# Mutations in an antibody Fv modeled against Balneolaceae protoporphyrinogen oxidase

Target, protoporphyrinogen oxidase from Balneolaceae: MKIMIVYSTTEGHTRTIAEFLDQEIKKLGHTAGLFNATVKPPTPEGYDAVILAGSVHAGKYQTAIEHYAREYHRELNELPVLFMSVSLTAASDDDASWKELKEQTDSFMLSTGLKPDQIEYVAGALLYTKYDFFKRFIMRSINKKSGGDTDTSQDHVYTDWDRVAEIPAKLVSLAGAN

Starting Fv, with heavy chain (HC) and light chain (LC) each numbered sequentially: VH: QVQLVQSGAEVKKPGSSVKVSCKASGGISRFSNLSWVRQAPGQGLEWMGWIDSYYGKTNYAQKFQGRVIITADESSNTAYMELNSLKSEDTAVYYCAKKSTSSSSYDYDERPTITEIWGQGTMVTVSS VL: DIVLTQTPLSLPVSLGDQASISCRSSQSLDAFGGLASFHWYLQKPGQSPKLLIYKRSNLASGVPDRFSGSGSGTDFTLKISRVEAEDLGVYFCSQTLGPPIYTFGAGTKLELK

A model of the two together, with the target as the first chain:
């Protein structure tokens, strides 16, 4: 099975997840093409299944993944598609935040016309050590306003890699069920 | 049915080091959200540190900073905690613990479930 | 750092009693954008701690419904509607602020009178 992965990322964590998925797909005996949505990814033609991975920033999925999904929704809707939502909200213990995340995902699907076979919510990371001094100061102020004091001297990874590792097998199963 | 199996009890002299192992069996050995927690006799639980083995990132409790090293080896499905410069107050049972979440059927009204697995504990006695 | 203060430290009961254990956080756990999680553990004699209640009020797998958790902000409560012999042990509250920085309460020993 040939699997397409299209991702968008701001600080690199969604790319790291996409690279992890590529490794896991190969362990299952399949192949993958890995594409950044901001660098004009190819059409889904020739792929057996697709993973679309978008991160949420400022209450919205990134424009690049939205444009790709909108442009190719007709082709994508004819394939097994798993949409992977990457956010800090997926690590939260807050019902209101989860409701907002679900609404943002619904808005994305309405705006693009995409009808994925499955949506997976994946917790992201706060990668403070990848920010320069000025950006680190701003990110600390934003996080403090949203959730109080945060240690900006260390990265915080909320991602459950065991759950992420299950995604390729889920997609292969969805493709077998068609 | 993932299990965490720890190495056996150890008796150590002050000033020495101990390295406790935690082997995952019966499942996937990605050590995301894996912590080390200790419990001195008759005392409460004390978090020592945490590892994400994919990134190779660790966070240590301030009390143990500079004395503890947490590592993981995916090829052997084993995580390690090394505690240096041992003192008598380091006498404790040392646990590894791993959390994971599930969202395979998540919707607006359901939250992810949490699965948590603890090792059996490793008694480390520090005495002269 | 967040400090969790449990009360009482010892709770003598008779079987069939109701039991209530409090945990107070030094800072509101609602102030961290939902990233702080609050949990309860039970440690029976000679055993590893076991997760009892996660995310404030959700029962872990296999935990009977006589257990309940509640609370928000700084104040959290564990209740047992009818104490059974298997419920005896030490109860710990805990919180995490990120992966996974744990803070534990000192524990509450539930024991027979």
């Amino acid at each position: 099975m040939k699997i397409m992965i299209v991702y968008s990322t701001t600080e690199g964590h969604t790319r790291t997840i996409a690279e992890f998925l590529d490794q896991e797909i190969k362990k299952l005996g399949h192949t993958a093409g890995l594409f950044n949505a901001t660098v004009k990814p190819p059409t889904p033609e020739g792929y057996d299944a697709v993973i679309l991975a978008g991160s949420v920033h400022a209450g919205k999925y990134q424009t690049a993944i939205e444009h790709y999904a909108r442009e190719y929704h007709r082709e994508l809707n004819e394939l097994p598609v798993l949409f992977m939502s990457v956010s800090l909200t997926a690590a939260s213990d807050d019902d209101a935040s989860w409701k907002e995340l679900k609404e943002q995902t619904d808005s994305f699907m309405l705006s693009t016309g995409l009808k994925p076979d499955q949506i997976e919510y994946v917790a992201g990371a706060l990668l403070y050590t990848k920010y320069d001094f000025f950006k680190r100061f701003i990110m600390r102020s934003i996080n403090k306003k949203s959730g109080g004091d945060t240690d900006t001297s260390q990265d915080h990874v909320y991602t459950d890699w065991d759950r992420v590792a299950e995604i390729p097998a889920k997609l292969v199963s969805l493709a077998g069920a068609n | 049915q993932v299990q965490l199996v720890q190495s056996g009890a150890e008796v150590k002299k002050p000033g020495s080091s101990v390295k406790v192992s935690c082997k995952a069996s019966g499942g996937i050995s990605r050590f995301s959200n894996l912590s080390w927690v200790r419990q001195a006799p008759g005392q409460g639980l004390e978090w020592m540190g945490w590892i994400d083995s994919y990134y190779g990132k660790t966070n240590y409790a301030q009390k143990f900073q500079g004395r503890v090293i947490i590592t993981a080896d995916e090829s052997s499905n084993t995580a390690y905690m090394e505690l240096n410069s041992l003192k008598s107050e380091d006498t404790a049972v040392y646990y590894c613990a791993k959390k994971s979440t599930s969202s395979s059927s998540y919707d607006y009204d359901e939250r992810p479930t949490i699965t948590e697995i603890w090792g059996q504990g490793t008694m480390v006695t520090v005495s002269s | 750092d967040i400090v969790l203060t449990q009360t009482p430290l010892s709770l003598p009961v008779s079987l069939g009693d109701q039991a209530s254990i409090s945990c107070r956080s030094s800072q509101s756990l609602d102030a961290f954008g939902g990233l702080a999680s609050f949990h309860w553990y039970l440690q029976k004699p000679g055993q590893s701690p076991k997760l009892l209640i996660y995310k404030r009020s959700n029962l872990a797998s296999g935990v009977p419904d006589r257990f309940s958790g509640s609370g928000s902000g700084t104040d959290f409560t564990l209740k047992i509607s009818r104490v059974e012999a298997e419920d005896l042990g030490v109860y710990f509250c805990s919180q995490t602020l990120g992966p996974p920085i744990y803070t534990f309460g000192a524990g509450t020993k539930l024991e027979l009178k």

All structures of the complex were modeled, and the binding outcomes drawn from them are predictions rather than measurements.

## Step 1: HC Lys98Leu

HC Lys98Leu, in CDR-H3, left predicted binding unchanged. The lysine had formed a salt bridge with target Asp162, whereas the uncharged leucine made no lasting contact. Elsewhere, HC Ser32 came to rest against target Asp160 and LC Ser37 gained a hydrogen bond to target Asp93, which may have offset the loss. The starting design remained the running best.

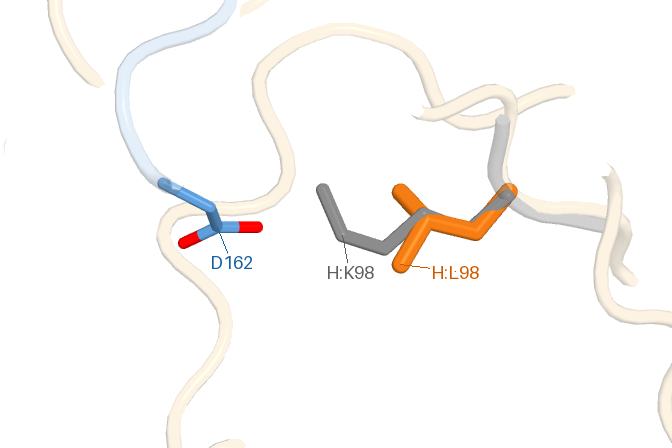
HC Lys98Leu is shown beside target Asp162, with the old side chain in gray, the new one in orange and target residues in blue. Throughout, dashed lines are the polar contacts of just the one model drawn; the text follows the consensus of the predictions, so the two can differ.

## Step 2: LC Ser37Ala

LC Ser37Ala, in CDR-L1, was predicted to impair binding severely and was discarded. The serine had only grazed target Asp93, and the alanine variant could not be placed reliably on the target. So slight a contact does not explain the result, although the lost hydroxyl may have supported the binder loop or its approach to the aspartate.

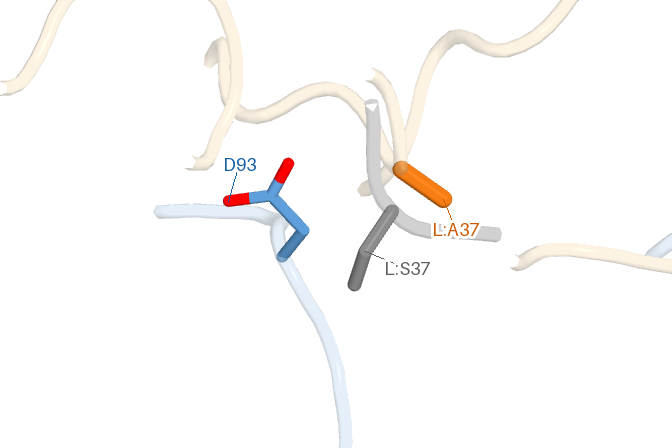
LC Ser37Ala is overlaid on the earlier design's pose, near target Asp93.

## Step 3: HC Asn33Tyr

With HC Asn33Tyr, in CDR-H1, predicted binding was much weaker. The asparagine had lain lightly along the target loop from Val157 to Asp160, while the variant found no dependable binding mode. A large aromatic ring may have been hard to accommodate so near this loop. Asparagine was retained.

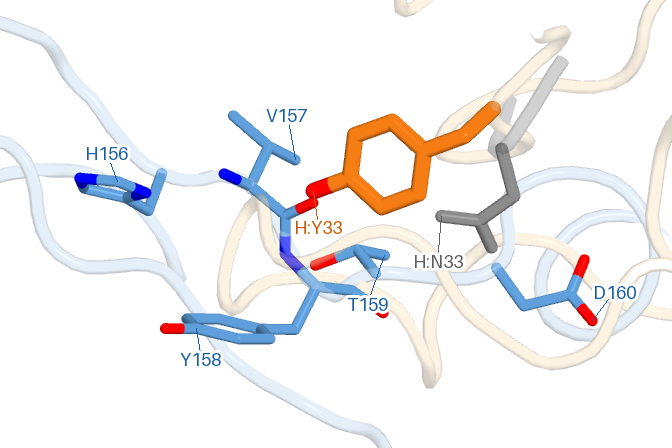
HC Asn33Tyr is superimposed on the earlier pose, alongside target residues His156 to Asp160.

## Step 4: LC Gly34Thr

LC Gly34Thr, in CDR-L1, ranked about level with the running best and was not adopted. The glycine's main chain had hydrogen-bonded to that of target Asp93. Threonine instead lay against target Asp94 and Ser97 and bonded to the backbone of target Ser146. HC Tyr54, Ser102 and Ser104 also gained hydrogen bonds, so the interface appeared to rearrange without net benefit.

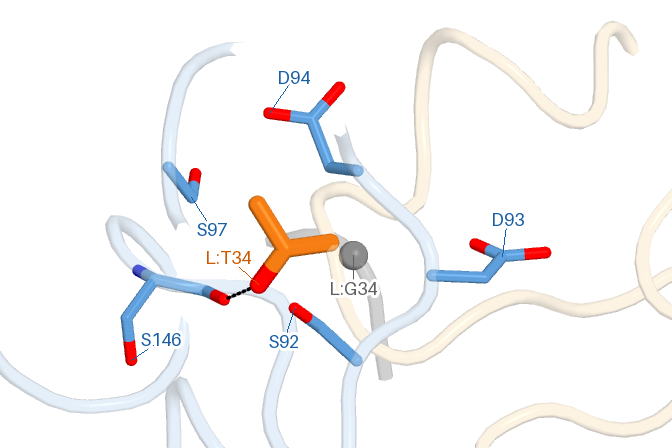
LC Gly34Thr is shown with target Ser92, Asp93, Asp94, Ser97 and Ser146.

## Step 5: HC Asp52Asn

HC Asp52Asn, in CDR-H2, sharply reduced predicted binding and was rejected. The aspartate had rested against target Val157 and hydrogen-bonded to target Trp161, but no credible complex emerged with asparagine. The two side chains are nearly the same size, which suggests that the carboxylate's charge or its strength as a hydrogen-bond acceptor mattered.

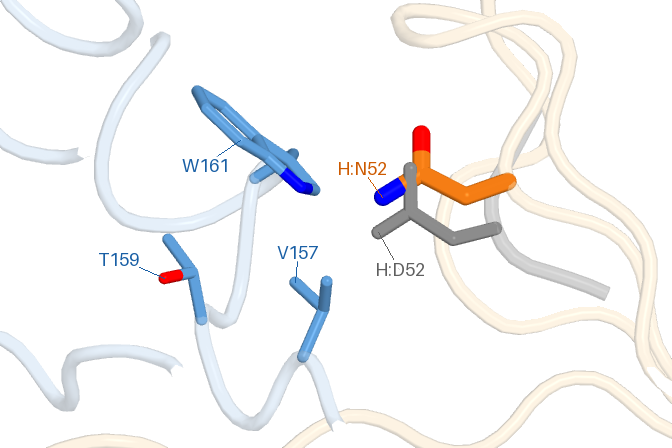
HC Asp52Asn is shown near target Val157, Thr159 and Trp161.

## Step 6: LC Ala36Asn

LC Ala36Asn, in CDR-L1, was expected to hurt binding badly. Alanine had made only marginal contact with target Asp93, and the position of the asparagine variant on the target was uncertain. The contacts gave no clear cause, though a larger polar group may have disturbed the binder loop. The alanine stayed.

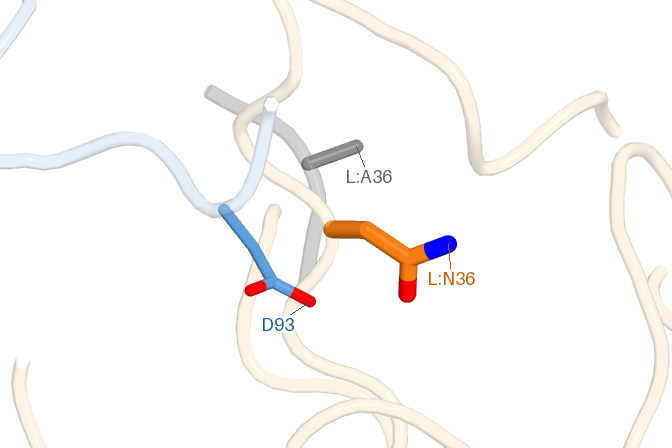
LC Ala36Asn is shown next to target Asp93.

## Step 7: HC Tyr108Trp

Predicted binding was essentially unchanged by HC Tyr108Trp, in CDR-H3. The tyrosine's hydrogen bond to target Asp106 gave way to packing between the indole and Ile119, on a target strand. This exchange of a polar contact for a nonpolar one appeared to be even, and it was not carried forward.

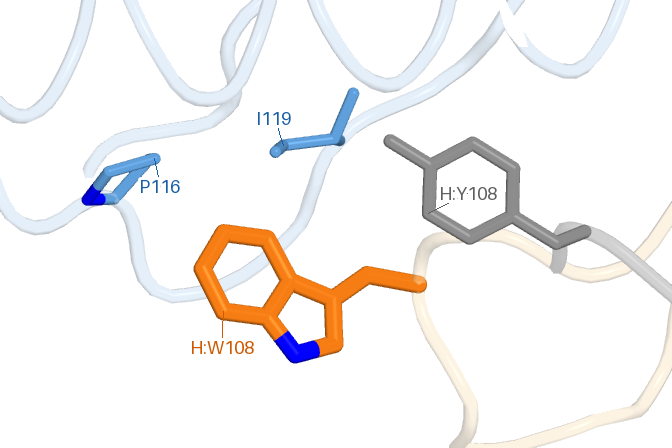
HC Tyr108Trp is shown with target Pro116 and Ile119, the old binder overlaid on the new pose.

## Step 8: HC Tyr54Thr

HC Tyr54Thr, in CDR-H2, made little difference to predicted binding and was set aside. Tyrosine had covered the helical target residues Thr16, Phe20 and Trp161, and the shorter threonine still reached Phe20 and Trp161. HC Ser32 lost its hydrogen bond to the target Trp161 backbone, while HC Arg111 gained contact with target Asp93. An aromatic ring therefore seemed dispensable here.

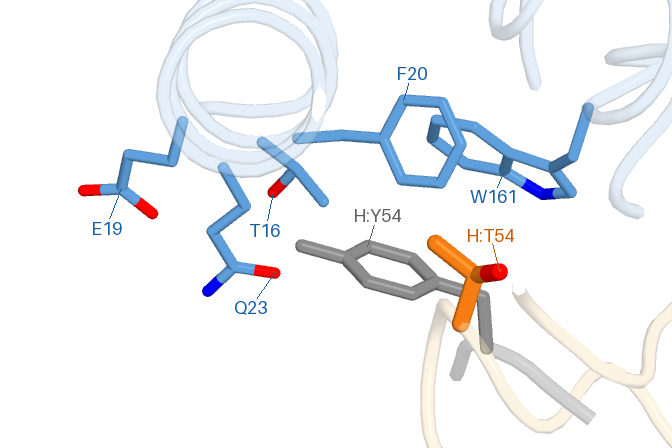
HC Tyr54Thr is shown with target Thr16, Glu19, Phe20, Gln23 and Trp161.

## Step 9: HC Tyr108Phe

HC Tyr108Phe ranked neither higher nor lower than the running best. Removing the hydroxyl abolished the hydrogen bond to target Asp106, and phenylalanine made no persistent contact in its place. Together with the tryptophan result, this implied that the bond contributed little. The running best kept its tyrosine.

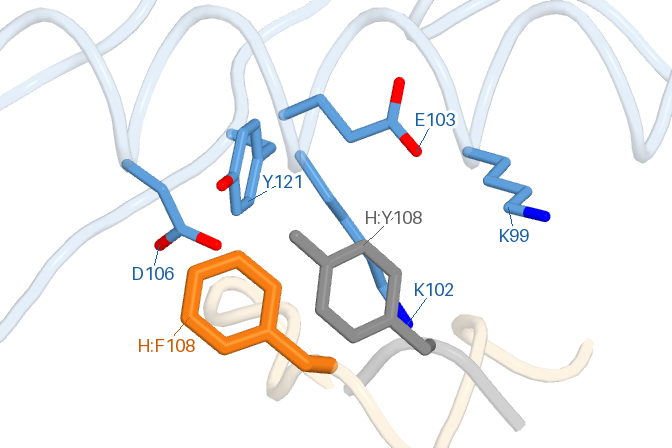
HC Tyr108Phe is shown among target Lys99, Lys102, Glu103, Asp106 and Tyr121.

## Step 10: HC Ser103Gly

After HC Ser103Gly, in CDR-H3, predicted binding stayed about the same. Serine had brushed target Glu120 and Arg163, whereas glycine formed a backbone hydrogen bond to Arg163. HC Arg30 meanwhile lost its packing against target Trp161. The serine side chain appeared to add little, but its removal offered no advantage and was not kept.

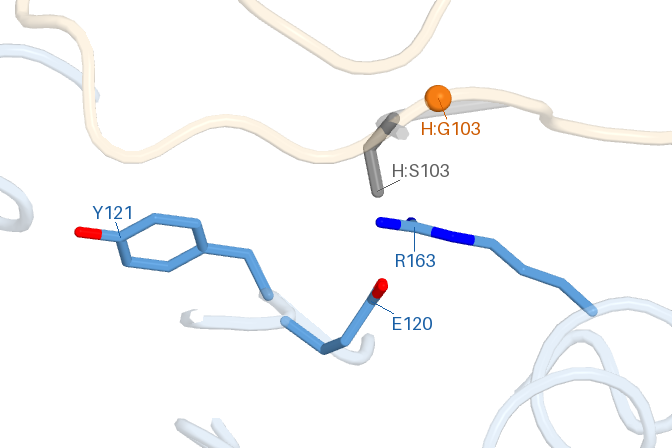
HC Ser103Gly is shown near target Glu120, Tyr121 and Arg163.

## Step 11: HC Tyr54Phe

HC Tyr54Phe was predicted to impair binding and was dropped. Phenylalanine preserved the packing against target Thr16, Phe20 and Trp161, but HC Ser32 lost its hydrogen bond to the target Trp161 backbone. That bond had also disappeared with threonine at no evident cost, so its loss alone could not account for the result. Both tolerated residues carried a hydroxyl, hinting that some polarity suited this position.

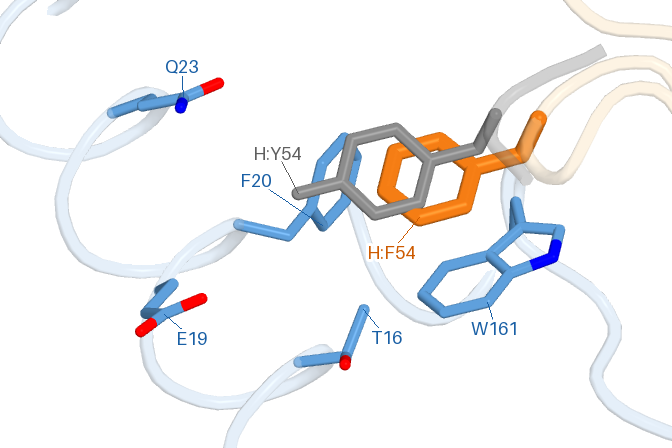
HC Tyr54Phe is shown with target Thr16, Glu19, Phe20, Gln23 and Trp161.

## Step 12: LC Pro99Arg

LC Pro99Arg, in CDR-L3, ranked lower than the running best. Proline had nestled against target His156, Val157 and Tyr158. Arginine kept contact with His156 and Tyr158, adding a hydrogen bond to the histidine and a salt bridge to target Asp149, but it no longer packed against Val157. The compact, rigid proline probably fitted this target loop better, and it was retained.

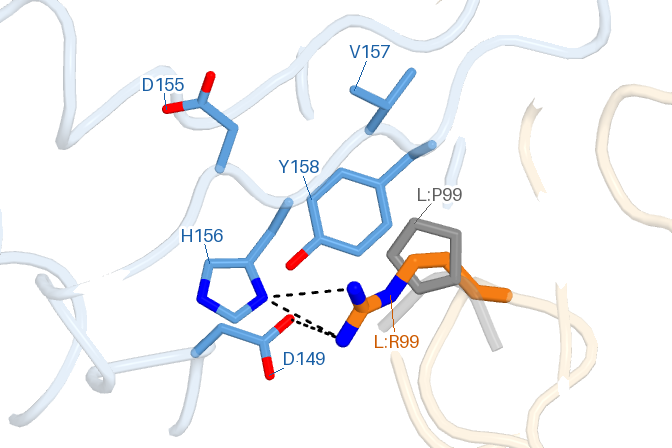
LC Pro99Arg is shown with target Asp149 and the residues from Asp155 to Tyr158.

## Step 13: HC Asn33Asp

Predicted binding was greatly reduced by HC Asn33Asp, which was discarded. The asparagine's light contacts with target Val157 to Asp160 were again replaced by an unresolved binding mode. Size could hardly be the cause this time, but a negative charge near target Asp160 might have been. Both substitutions were consistent with a need for a small, neutral residue.

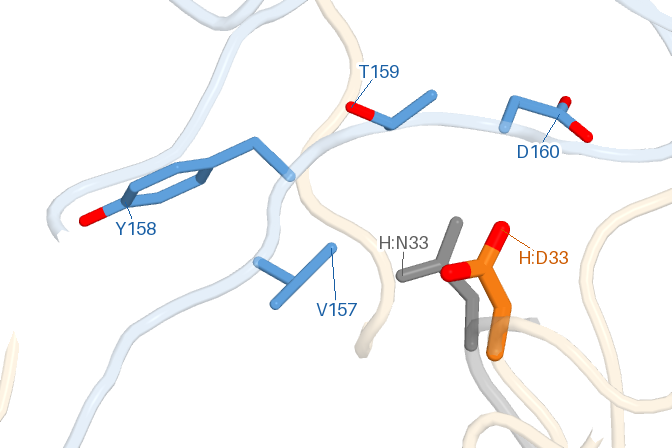
HC Asn33Asp is overlaid on the earlier pose, beside target Val157, Tyr158, Thr159 and Asp160.

## Step 14: HC Ser32Met

HC Ser32Met, in CDR-H1, was expected neither to help nor to hurt. Serine had packed against target Trp161 and bonded to its backbone, while methionine made no stable contact. HC Phe31 took over from HC Arg30 in packing against target Phe20 and Trp161, which may have compensated by keeping these aromatic residues covered. The mutation was not adopted.

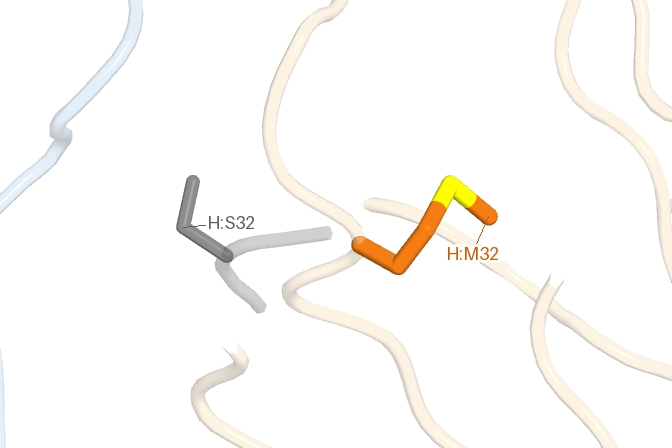
HC Ser32Met is shown with the old binder overlaid on the new pose and no target residue near enough to draw.

## Step 15: HC Trp50His

HC Trp50His, in CDR-H2, had no appreciable effect on predicted binding. Tryptophan had just reached target Val157, and the smaller histidine made no consistent contact. This peripheral interaction seemed to matter little, and the starting design remained the running best.

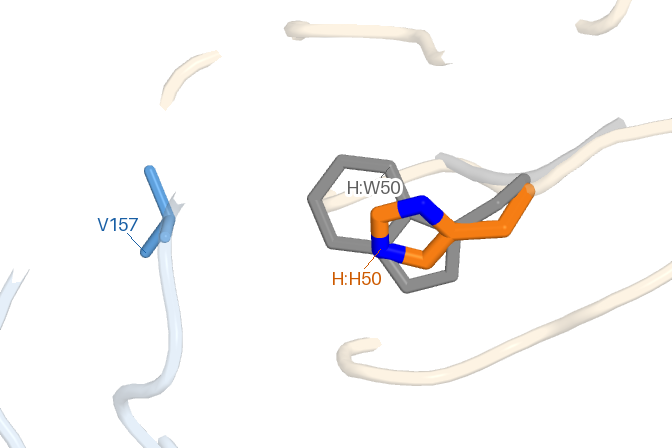
HC Trp50His is shown near target Val157.

## Step 16: HC Lys57Leu

HC Lys57Leu, in CDR-H2, was predicted to improve binding and became the running best. Lysine had lain against target Asp155 and formed a salt bridge with it, whereas leucine only skimmed target Asp155 and Val157. HC Arg30 also exchanged its salt bridge with target Glu24 for a hydrogen bond to target Gln23. These contacts did not readily explain the gain, although a salt bridge may barely repay the cost of stripping water from its charges.

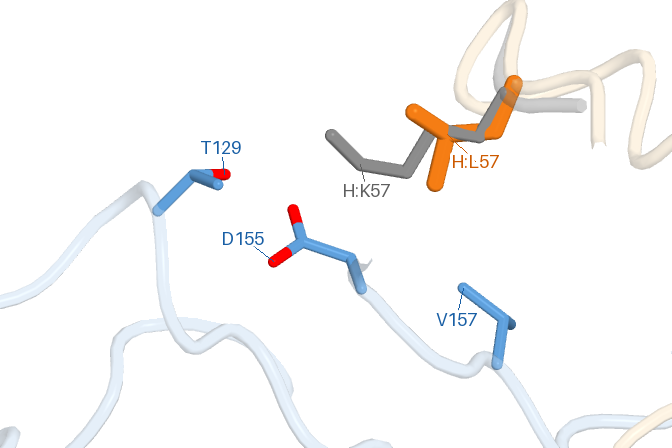
HC Lys57Leu is shown with target Thr129, Asp155 and Val157.

## Step 17: HC Arg30Tyr

Adding HC Arg30Tyr, in CDR-H1, to the HC Leu57 design made predicted binding stronger, and the mutation was kept. Arginine had hydrogen-bonded to target Gln23 but had also held its positive charge near target Lys27. Tyrosine preserved the packing on target Phe20 and Trp161 and the backbone bond to target Asp162, and it hydrogen-bonded to target Glu24 and Lys27 in place of Gln23. LC Ile101 also gained contact with target His156. The neutral ring probably relieved repulsion while suiting both the aromatic patch and its charged rim.

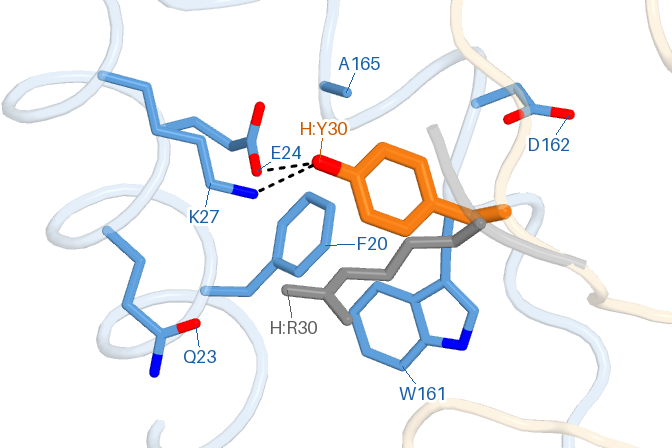
HC Arg30Tyr is shown with target Phe20, Gln23, Glu24, Lys27, Trp161, Asp162 and Ala165.

## The resulting design

The best design overall combined HC Lys57Leu and HC Arg30Tyr. It ranked higher than the starting Fv in predicted binding, and its interface was modeled with moderate confidence.

Final sequence: VH: QVQLVQSGAEVKKPGSSVKVSCKASGGISYFSNLSWVRQAPGQGLEWMGWIDSYYGLTNYAQKFQGRVIITADESSNTAYMELNSLKSEDTAVYYCAKKSTSSSSYDYDERPTITEIWGQGTMVTVSS VL: DIVLTQTPLSLPVSLGDQASISCRSSQSLDAFGGLASFHWYLQKPGQSPKLLIYKRSNLASGVPDRFSGSGSGTDFTLKISRVEAEDLGVYFCSQTLGPPIYTFGAGTKLELK

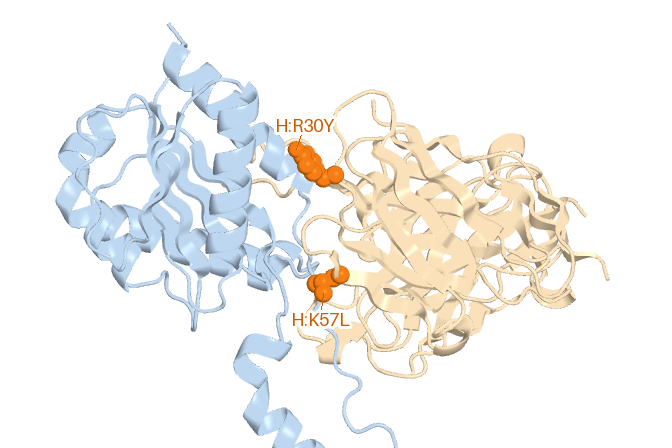
The final complex is shown with the target in pale blue, the binder in pale orange and the side chains that differ from the start as orange spheres.

## What the target wants from a binder

The predictions favored coverage of the helical surface formed by target His13, Thr16, Phe20 and Trp161, supplied chiefly by HC Tyr30, Tyr54 and the untested Tyr55. HC position 30 did better with a neutral, hydrogen-bonding aromatic residue than with a positive charge beside target Lys27. HC position 54 accepted tyrosine or threonine but fared worse with phenylalanine.

Along the target stretch from Asp155 to Trp161, the favored residues were a carboxylate at HC 52, a small neutral amide at HC 33, proline at LC 99 and leucine rather than lysine at HC 57. Near target Asp93, the predictions favored keeping the small LC Ala36 and the hydroxyl of LC Ser37. HC positions 32, 50, 98, 103 and 108 and LC position 34 tolerated the substitutions tried.

The changes to avoid were bulk or negative charge at HC 33, an amide at HC 52 or LC 36, alanine at LC 37 and arginine at LC 99. More broadly, salt bridges were a poor guide to predicted binding, and several residues with only faint target contact were among the least tolerant of mutation.